# Side-chain swaps in a nanobody against a GCN5-like N-acetyltransferase

The target was a GCN5-like N-acetyltransferase from Photobacterium sp.

Target sequence: MTQFTSERLLLERLVHSVSDASKAQLIAQIPSLLEADVVENLPPYFHAIDSEAKAVRWLDRMLSESELFLVRQKHGDDLMGFLFVSPDPAGEVHIGYLLGKAHWRKGYAFELLQRFISYAQTRDEWKVLIGGVEVSNTASSNLLTKLGFAPQQSSKGVVFYRYSLD

Starting nanobody, numbered sequentially rather than by an antibody scheme: QVQLVESGGGLVQAGGSLRLSCAASGRTTSAYVMGWFRQAPGKERDIVAAIRTVDGEPYYADSVKGRFTISRDNAKNTVYLQMNSLKPEDTAVYYCNAARSPLYRDYDEDSWGQGTQVTVSS

Computed backbone of the complex, before any changes:
Amino acid sequence: MTQFTSERLLLERLVHSVSDASKAQLIAQIPSLLEADVVENLPPYFHAIDSEAKAVRWLDRMLSESELFLVRQKHGDDLMGFLFVSPDPAGEVHIGYLLGKAHWRKGYAFELLQRFISYAQTRDEWKVLIGGVEVSNTASSNLLTKLGFAPQQSSKGVVFYRYSLD
Amino acid sequence: QVQLVESGGGLVQAGGSLRLSCAASGRTTSAYVMGWFRQAPGKERDIVAAIRTVDGEPYYADSVKGRFTISRDNAKNTVYLQMNSLKPEDTAVYYCNAARSPLYRDYDEDSWGQGTQVTVSS
């Protein structure tokens, strides 16, 4: 069971064997979390997740396509967002996150990613973290730069930022 | 870029079986997950099964659990979908997919095959 905390956040890896009750609670929160502003710069599959049936399908897909971490308040049950982690066999780890709109501009994204970097440094098989940011997404670019990521080549309007794990 | 070639589709009677294959080739093969999606006429493309490349952990949609099995031959960089107890509602075009992250689905990090038709007659 992979779980770790920061000053204000709890990050918990979601697994397929999670209890039905916990999954149901999570499903109920997803439609309000994935509102239009939150998913605007994400692929179309993240859009219009406005029912529990759609949320079930969305969550199942995220679990199949990433190591998925829940982002919660440290002392509570409220879901704040998700962290998506996709390590490849060469140790290149693609990451992304989303936070509900109520949690923007409160330093949570920086705190989340800074804590995750510390966790990633304990993973011997992981060599580099990679985040892809649309060229127009200045907020995410600034965030990754502040965390010590360096930009690399762009491809089809996405700039990939790298953080070496030594 | 990963190039994906599906094979093994066809016409089969309900209750029958088919095995789909997806051979991956190209200059880059660092996908995190490979999987199968299907699209019936007038419907969206839905996930069927997926397998993580790092540890082989499978995922199945509820509609196919217990009937379909996904597997991967790492040496051949090939993914298989064994489809048993087929039903008419399994009729669709089946697409192979390789992805580095769910967040990059519509960029260079994803690859799709051309699809293979599976038709299940009653």
């Amino acid at each position: 069971m992979t779980q770790f905390t920061s000053e204000r956040l709890l990050l918990e890896r979601l697994v397929h064997s999670v209890s039905d009750a916990s999954k149901a609670q999570l499903i109920a929160q997803i439609p309000s979390l994935l509102e239009a502003d939150v998913v605007e710069n994400l692929p179309p599959y993240f859009h219009a997740i406005d029912s529990e049936a759609k949320a079930v399908r969305w969550l199942d897909r995220m679990l199949s396509e990433s190591e998925l971490f829940l982002v919660r308040q440290k002392h509570g049950d409220d879901l704040m967002g998700f962290l998506f982690v996709s390590p490849d066999p060469a140790g290149e780890v693609h990451i992304g996150y989303l936070l509900g709109k109520a949690h923007w501009r409160k330093g949570y994204a920086f705190e989340l990613l800074q804590r995750f970097i510390s966790y990633a440094q304990t993973r011997d098989e992981w060599k580099v973290l990679i985040g892809g940011v649309e060229v127009s997404n200045t907020a995410s670019s600034n965030l990754l730069t502040k965390l010590g990521f360096a930009p690399q080549q762009s491809s089809k309007g996405v700039v990939f930022y790298r953080y070496s794990l030594d | 870029q990963v190039q994906l070639v599906e094979s093994g589709g066809g016409l089969v009677q309900a209750g029958g079986s088919l095995r789909l294959s997806c051979a991956a080739s190209g200059r880059t093969t660092s996908a995190y997950v490979m999987g199968w999606f299907r699209q019936a006429p007038g419907k969206e493309r839905d996930i069927v099964a997926a397998i993580r490349t790092v540890d082989g952990e499978p995922y199945y949609a509820d509609s196919v659990k217990g009937r379909f099995t996904i597997s991967r031959d790492n040496a051949k960089n090939t993914v298989y979908l064994q489809m048993n107890s087929l039903k008419p509602e399994d009729t669709a075009v089946y697409y192979c997919n390789a992805a580095r992250s769910p967040l990059y689905r519509d960029y260079d990090e994803d690859s799709w095959g051309q699809g293979t038709q599976v038709t299940v007659s009653s």

Every structure and outcome here was a computational prediction, not a laboratory measurement.

## CDR3 and the CDR2 flank

The first mutant carried Ser101→Gln in the binder's CDR3, and its predicted binding went down. Serine had rested against His94, on a strand of the target. With glutamine, the nanobody could not be placed reliably, so there were no new contacts to interpret. The longer side chain may have been a poor fit for the space. The starting design remained the baseline, the best design so far.

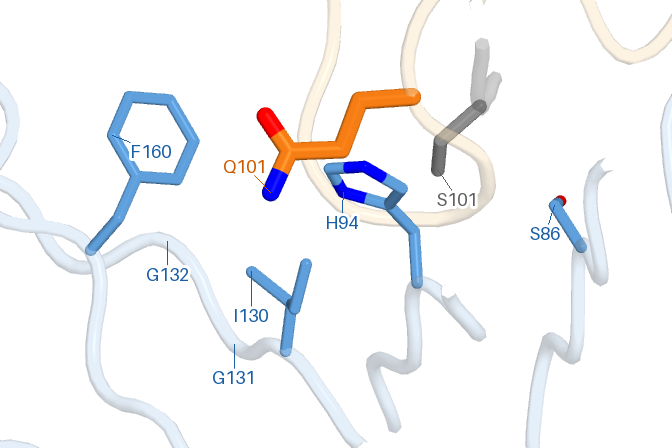
Ser101→Gln laid onto the earlier design's pose, with the old side chain gray, the new one orange and target residues, including Ser86, His94 and Phe160, blue. These views use one predicted model apiece and draw its polar contacts as dashes; the discussion ignores those that don't recur across predictions.

Tyr59→Leu in CDR2 raised predicted binding above the baseline. Tyrosine had hydrogen-bonded to the target's Asp60 and lain against both that residue and Ser64, on a helix. Leucine gave up Asp60, kept Ser64 and reached His16 in a target loop. A compact nonpolar side chain seemed to suit this spot, and an exposed hydrogen bond can be cheap to lose because water readily replaces it. This mutant became the baseline.

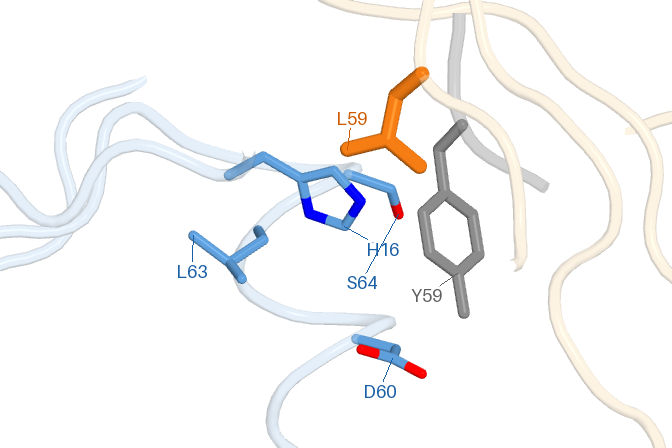
Tyr59→Leu with the target's His16, Asp60, Leu63 and Ser64.

Swapping in Pro102→Leu/Asp110→Leu, both in CDR3, left a much weaker predicted binder. Pro102 had nestled among the target's Met62, Glu65, Ser66 and Phe84, with a backbone hydrogen bond to Tyr45, whereas Asp110 only grazed Lys156. The mutant had no dependable binding position. Proline's ring may have both filled its niche and held the loop in shape, but the two swaps could not be judged separately. Neither was kept.

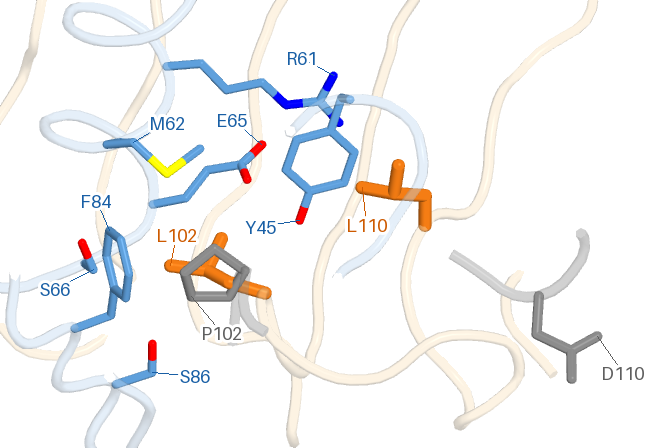
Pro102→Leu/Asp110→Leu, with target residues including Tyr45, Met62, Glu65 and Phe84.

Predicted binding after Tyr107→Ile, further along CDR3, was reduced. Tyrosine had only brushed the target's Ser155, Lys156 and Val158. Isoleucine sat more firmly against Lys156 and Val158, and its backbone hydrogen-bonded to Lys156. However, the binder's Tyr104 lost its hydrogen bond to the target's His94. A gain at the edge may have cost a more useful interaction elsewhere, a reason to inspect the whole interface after any swap. Tyr107 stayed.

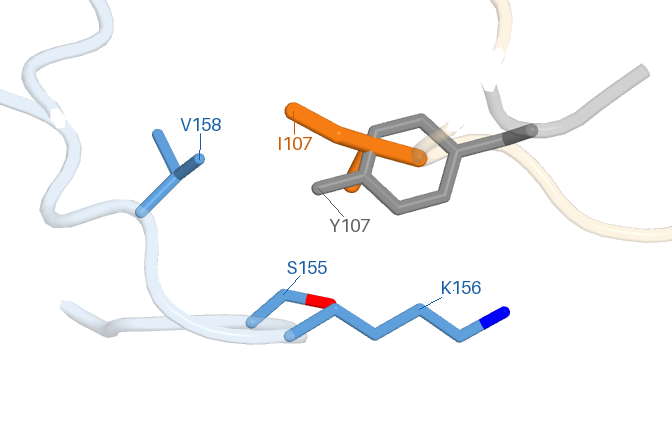
Tyr107→Ile with the target's Ser155, Lys156 and Val158.

## CDR1 and the middle of CDR3

With Ala31→Arg in CDR1, the nanobody ranked far below the baseline in predicted binding. Alanine had made only glancing contact with the target's Pro89, and the arginine mutant gave no trustworthy arrangement of the complex. The target's nearby Asp88 might have looked like a partner for a positive charge, but opposite charges need suitable geometry to pair. So slight an original contact did not explain so large a drop, and the swap was discarded.

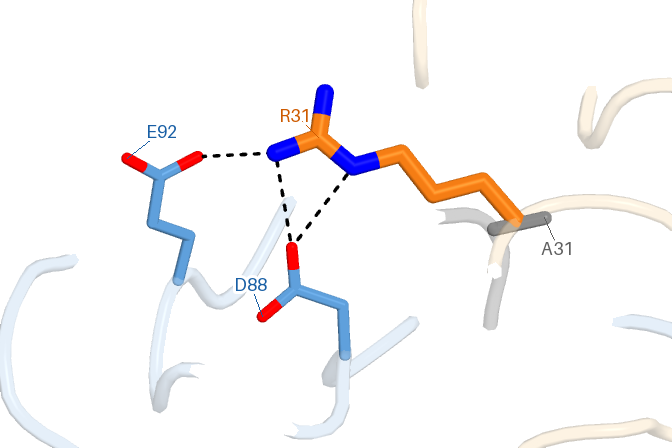
Ala31→Arg with the target's Asp88 and Glu92.

The Ser101→Thr mutant, built from the same baseline, was by far the weaker predicted binder. In this baseline, serine lightly touched the target's Tyr45, Glu65, Ser86 and His94. With threonine, the nanobody's placement became uncertain. Threonine keeps the hydroxyl but branches right beside the backbone, which may have crowded the site or strained the loop. Even a conservative swap could be costly, and this one was dropped.

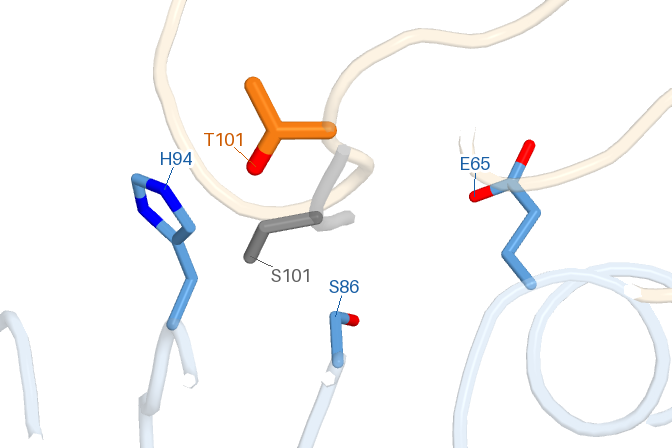
Ser101→Thr with the target's Glu65, Ser86 and His94.

For Tyr32→Leu/Leu103→Arg, the prediction was a large fall in binding. In CDR1, Tyr32 had lain across the target's Glu65, Ser66, Ser86 and Pro87. In CDR3, Leu103 had fitted against Phe46, Phe84 and Gly96. No reliable complex emerged for the mutant. Removing a broad aromatic ring and pushing a charge into a nonpolar patch were both plausible causes, though this pairing could not apportion the blame. The baseline stood.

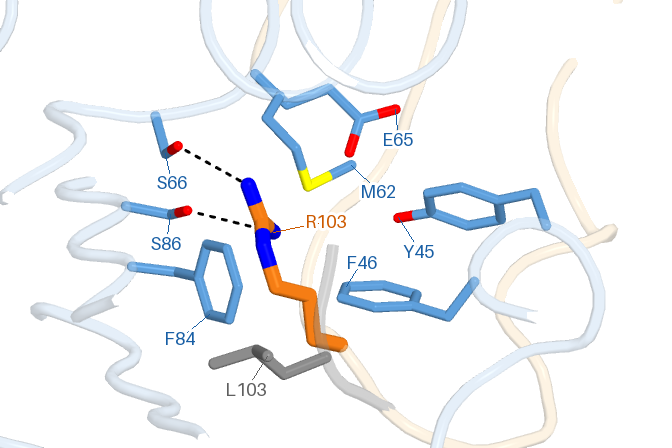
Leu103→Arg, one swap of the pair, with target residues including Tyr45, Phe46, Met62 and Phe84.

Tyr104→Met in CDR3 lowered predicted binding relative to the baseline. Tyrosine had lain against the target's His94, Gly132 and Phe160 and hydrogen-bonded to His94. Methionine kept Gly132 and Phe160 and added Val158, but lost His94. Elsewhere, the binder's Glu57 gained contact and a hydrogen bond with the target's His16, without making up the difference. The site appeared to want a ring with a polar tip more than flexible nonpolar bulk, and Tyr104 was retained.

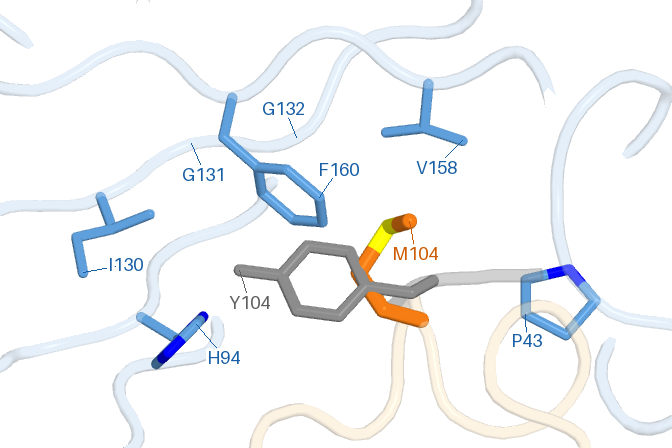
Tyr104→Met with target residues including His94, Gly132, Val158 and Phe160.

Swapping in Ser101→Asn made the nanobody a stronger predicted binder. Where serine had made only light contacts, asparagine settled against the target's His94 and hydrogen-bonded to it. The binder also shifted: its Glu57 met the target's His16, Leu59 met Asp60, and Asp62 formed a salt bridge with Arg57. In exchange, its Phe37 left the target's Arg61, and Pro102 lost Met62 and the hydrogen bond to Tyr45.

Taken together, the swaps at position 101 suggested a narrow requirement. Asparagine could apparently reach a partner that serine could not engage well, without glutamine's extra length or threonine's branch beside the backbone. This mutant became the baseline.

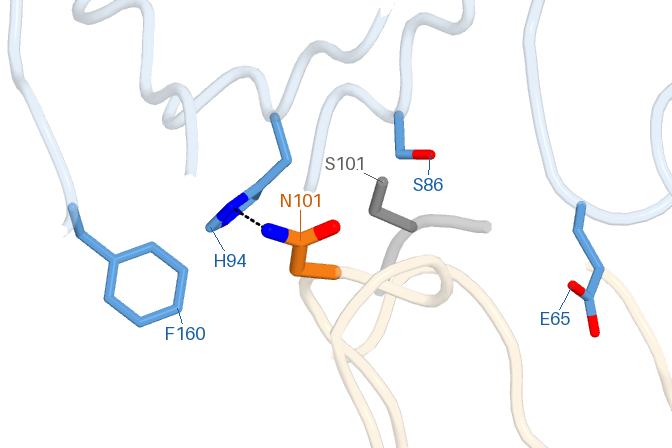
Ser101→Asn with the target's Glu65, Ser86, His94 and Phe160.

## Around the target's Glu65 and along the rim

Predicted binding after Val33→Ala/Asn97→His was improved. In CDR1, valine had pressed against the target's Glu65, while alanine only skimmed Ser64. At the base of CDR3, asparagine had held no lasting contact, and histidine just reached the target's Arg61 and Glu65.

The more telling change was another shift of the binder. Its Tyr32 came against the target's Glu67 and hydrogen-bonded to the backbone of Ser66 and Glu67. Meanwhile its Ile47 left the target's Arg61, Glu57 left His16, and Arg52 lost a hydrogen bond to the backbone of Leu63. The pair may have helped indirectly by seating Tyr32 better, although neither swap could be credited alone. Both entered the baseline.

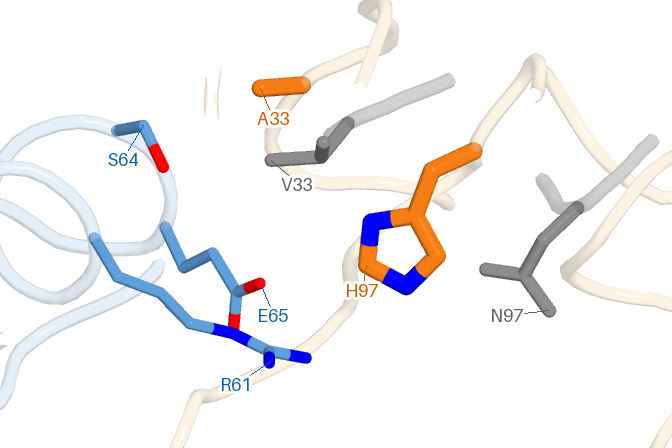
Val33→Ala/Asn97→His with the target's Arg61, Ser64 and Glu65.

With Ser30→Asn/Arg105→Lys, the nanobody ranked alongside the baseline in predicted binding. In CDR1, serine had grazed the target's Asp88, and asparagine grazed Pro89 as well. In CDR3, lysine preserved arginine's salt bridge with the target's Glu134 and its contact with Pro43, adding Leu42 and a hydrogen bond to the backbone of Asn41. Either positive side chain seemed able to serve here, but the extra contacts brought no clear benefit, and the pair was not adopted.

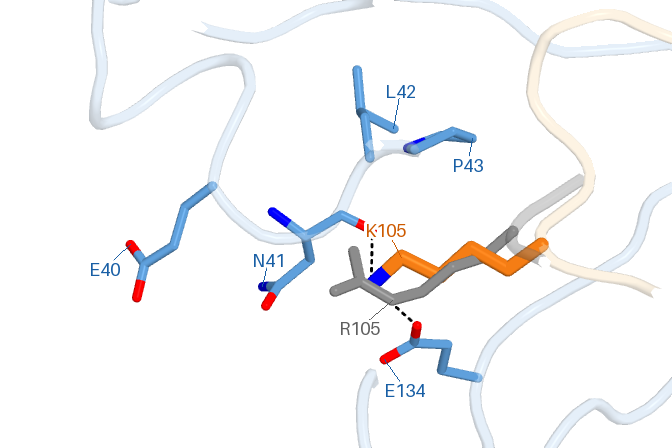
Arg105→Lys, one swap of the pair, with target residues including Asn41, Leu42, Pro43 and Glu134.

The Tyr32→Lys/Pro102→Ile mutant was a far weaker predicted binder than the baseline. Of tyrosine's broad footprint and its hydrogen bonds to the target backbone, lysine kept only contact with Ser86. Proline had again been sitting in its niche by the target's Tyr45, Met62 and Phe84, whereas isoleucine lay against Phe160 instead.

The binder shifted, gaining interactions such as a hydrogen bond from its His97 to the target's Arg61. However, its Ile47 and Ala50 left Ser64, and its Arg52 lost a salt bridge with Glu67. Two likely anchors had changed at once, so their individual costs were unknown. Both swaps were rejected.

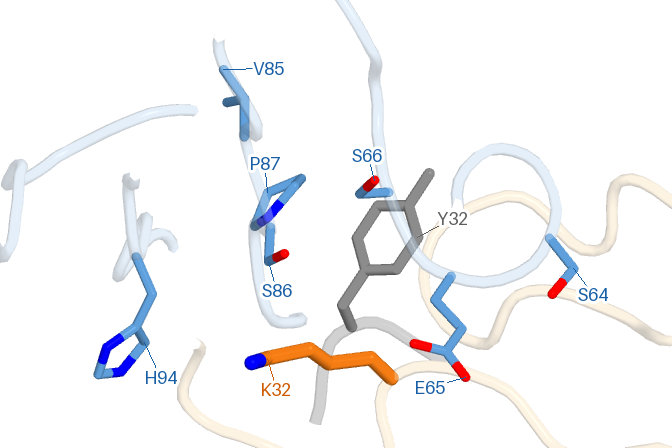
Tyr32→Lys, one swap of the pair, with target residues including Glu65, Ser66, Ser86 and Pro87.

For Thr29→Ser in CDR1, the prediction was essentially flat binding. Both side chains made only marginal contact with the target's Pro89, so threonine's methyl group probably contributed little at this rim position. The baseline kept Thr29.

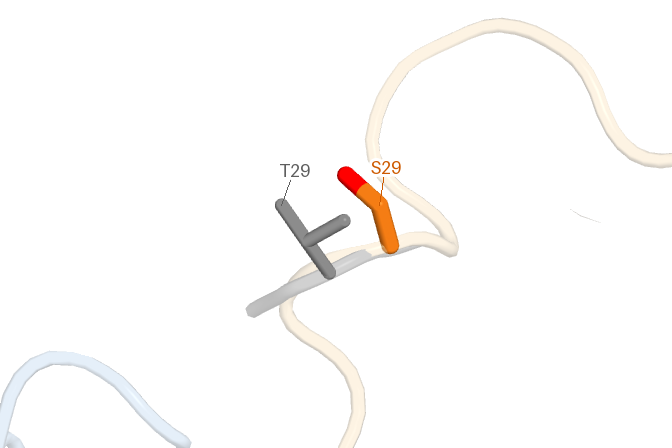
Thr29→Ser, with no target residue close enough to be drawn.

Tyr32→Gly sent predicted binding far below the baseline. Glycine merely brushed the target's Pro87, losing the ring's broad contact and the hydrogen bonds to the backbone of Ser66 and Glu67. The binder's Arg52 traded its salt bridge with Glu67 for hydrogen bonds to the target backbone, and Ala33 met Glu65. In the framework, Asp46 and Ile47 lost the target's Arg57 and Asp60, respectively.

This single swap isolated position 32 as the earlier pairs had not. It suggested that tyrosine anchored the interface, although glycine's flexibility may also have loosened CDR1. Tyr32 stayed.

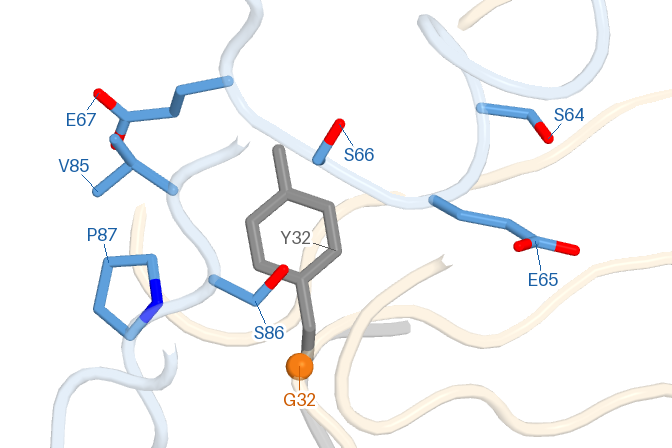
Tyr32→Gly with target residues including Glu65, Ser66, Glu67 and Pro87.

Swapping in Pro58→Val in CDR2 left an about equally good predicted binder. Proline and valine each made only faint contact with the target's His16. This peripheral proline apparently had no special role in holding the target, and the baseline was unchanged.

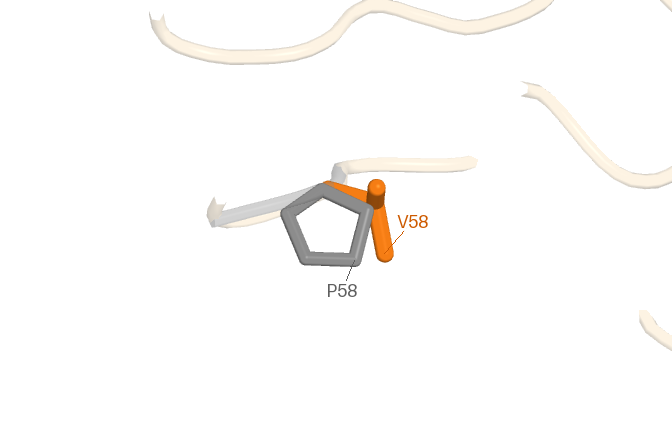
Pro58→Val, with no target residue close enough to be drawn.

## The whole interface

The best design overall carried Val33→Ala/Tyr59→Leu/Asn97→His/Ser101→Asn. Its predicted binding was far better than the starting nanobody's, and its interface was modelled with confidence.

Final sequence: QVQLVESGGGLVQAGGSLRLSCAASGRTTSAYAMGWFRQAPGKERDIVAAIRTVDGEPLYADSVKGRFTISRDNAKNTVYLQMNSLKPEDTAVYYCHAARNPLYRDYDEDSWGQGTQVTVSS

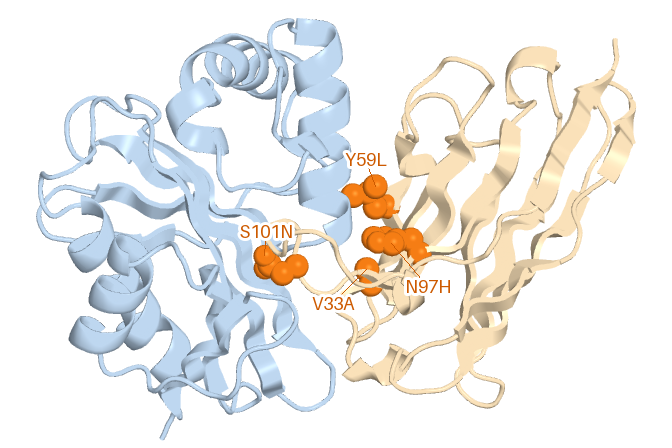
The whole final complex, with the target pale blue, the binder pale orange and the side chains that differ from the start as orange spheres.

The predictions favored a precisely fitted CDR3. At binder position 101 they preferred asparagine, whose short amide side chain ended up hydrogen-bonding to the target's Ser86 and the backbone of Phe84 and His94. They supported tyrosine at 104, against His94 and Phe160. Proline at 102 and leucine at 103 filled largely nonpolar sites around the target's Met62, Phe46 and Phe84, though each was changed only in paired swaps. A positive charge at 105 complemented the target's Glu134.

Outside CDR3, the predictions favored tyrosine at 32, spanning the target from Glu65–Glu67 to Ser86 and Pro87, and leucine at 59, against His16, Leu63 and Ser64. Ala33 and His97 were favored as a pair. Arg52 added a salt bridge to the target's Glu67, while framework residues Phe37, Asp46 and Ile47 lined the helix bearing Arg57 and Arg61.

Conservative swaps at binder positions 29, 30 and 58 made little predicted difference. The predictions argued against arginine at 31, glutamine or threonine at 101, methionine at 104, isoleucine at 107 and loss of the ring at 32. Above all, they favored preserving the fit of Tyr32 and the middle of CDR3 over collecting extra contacts at the rim.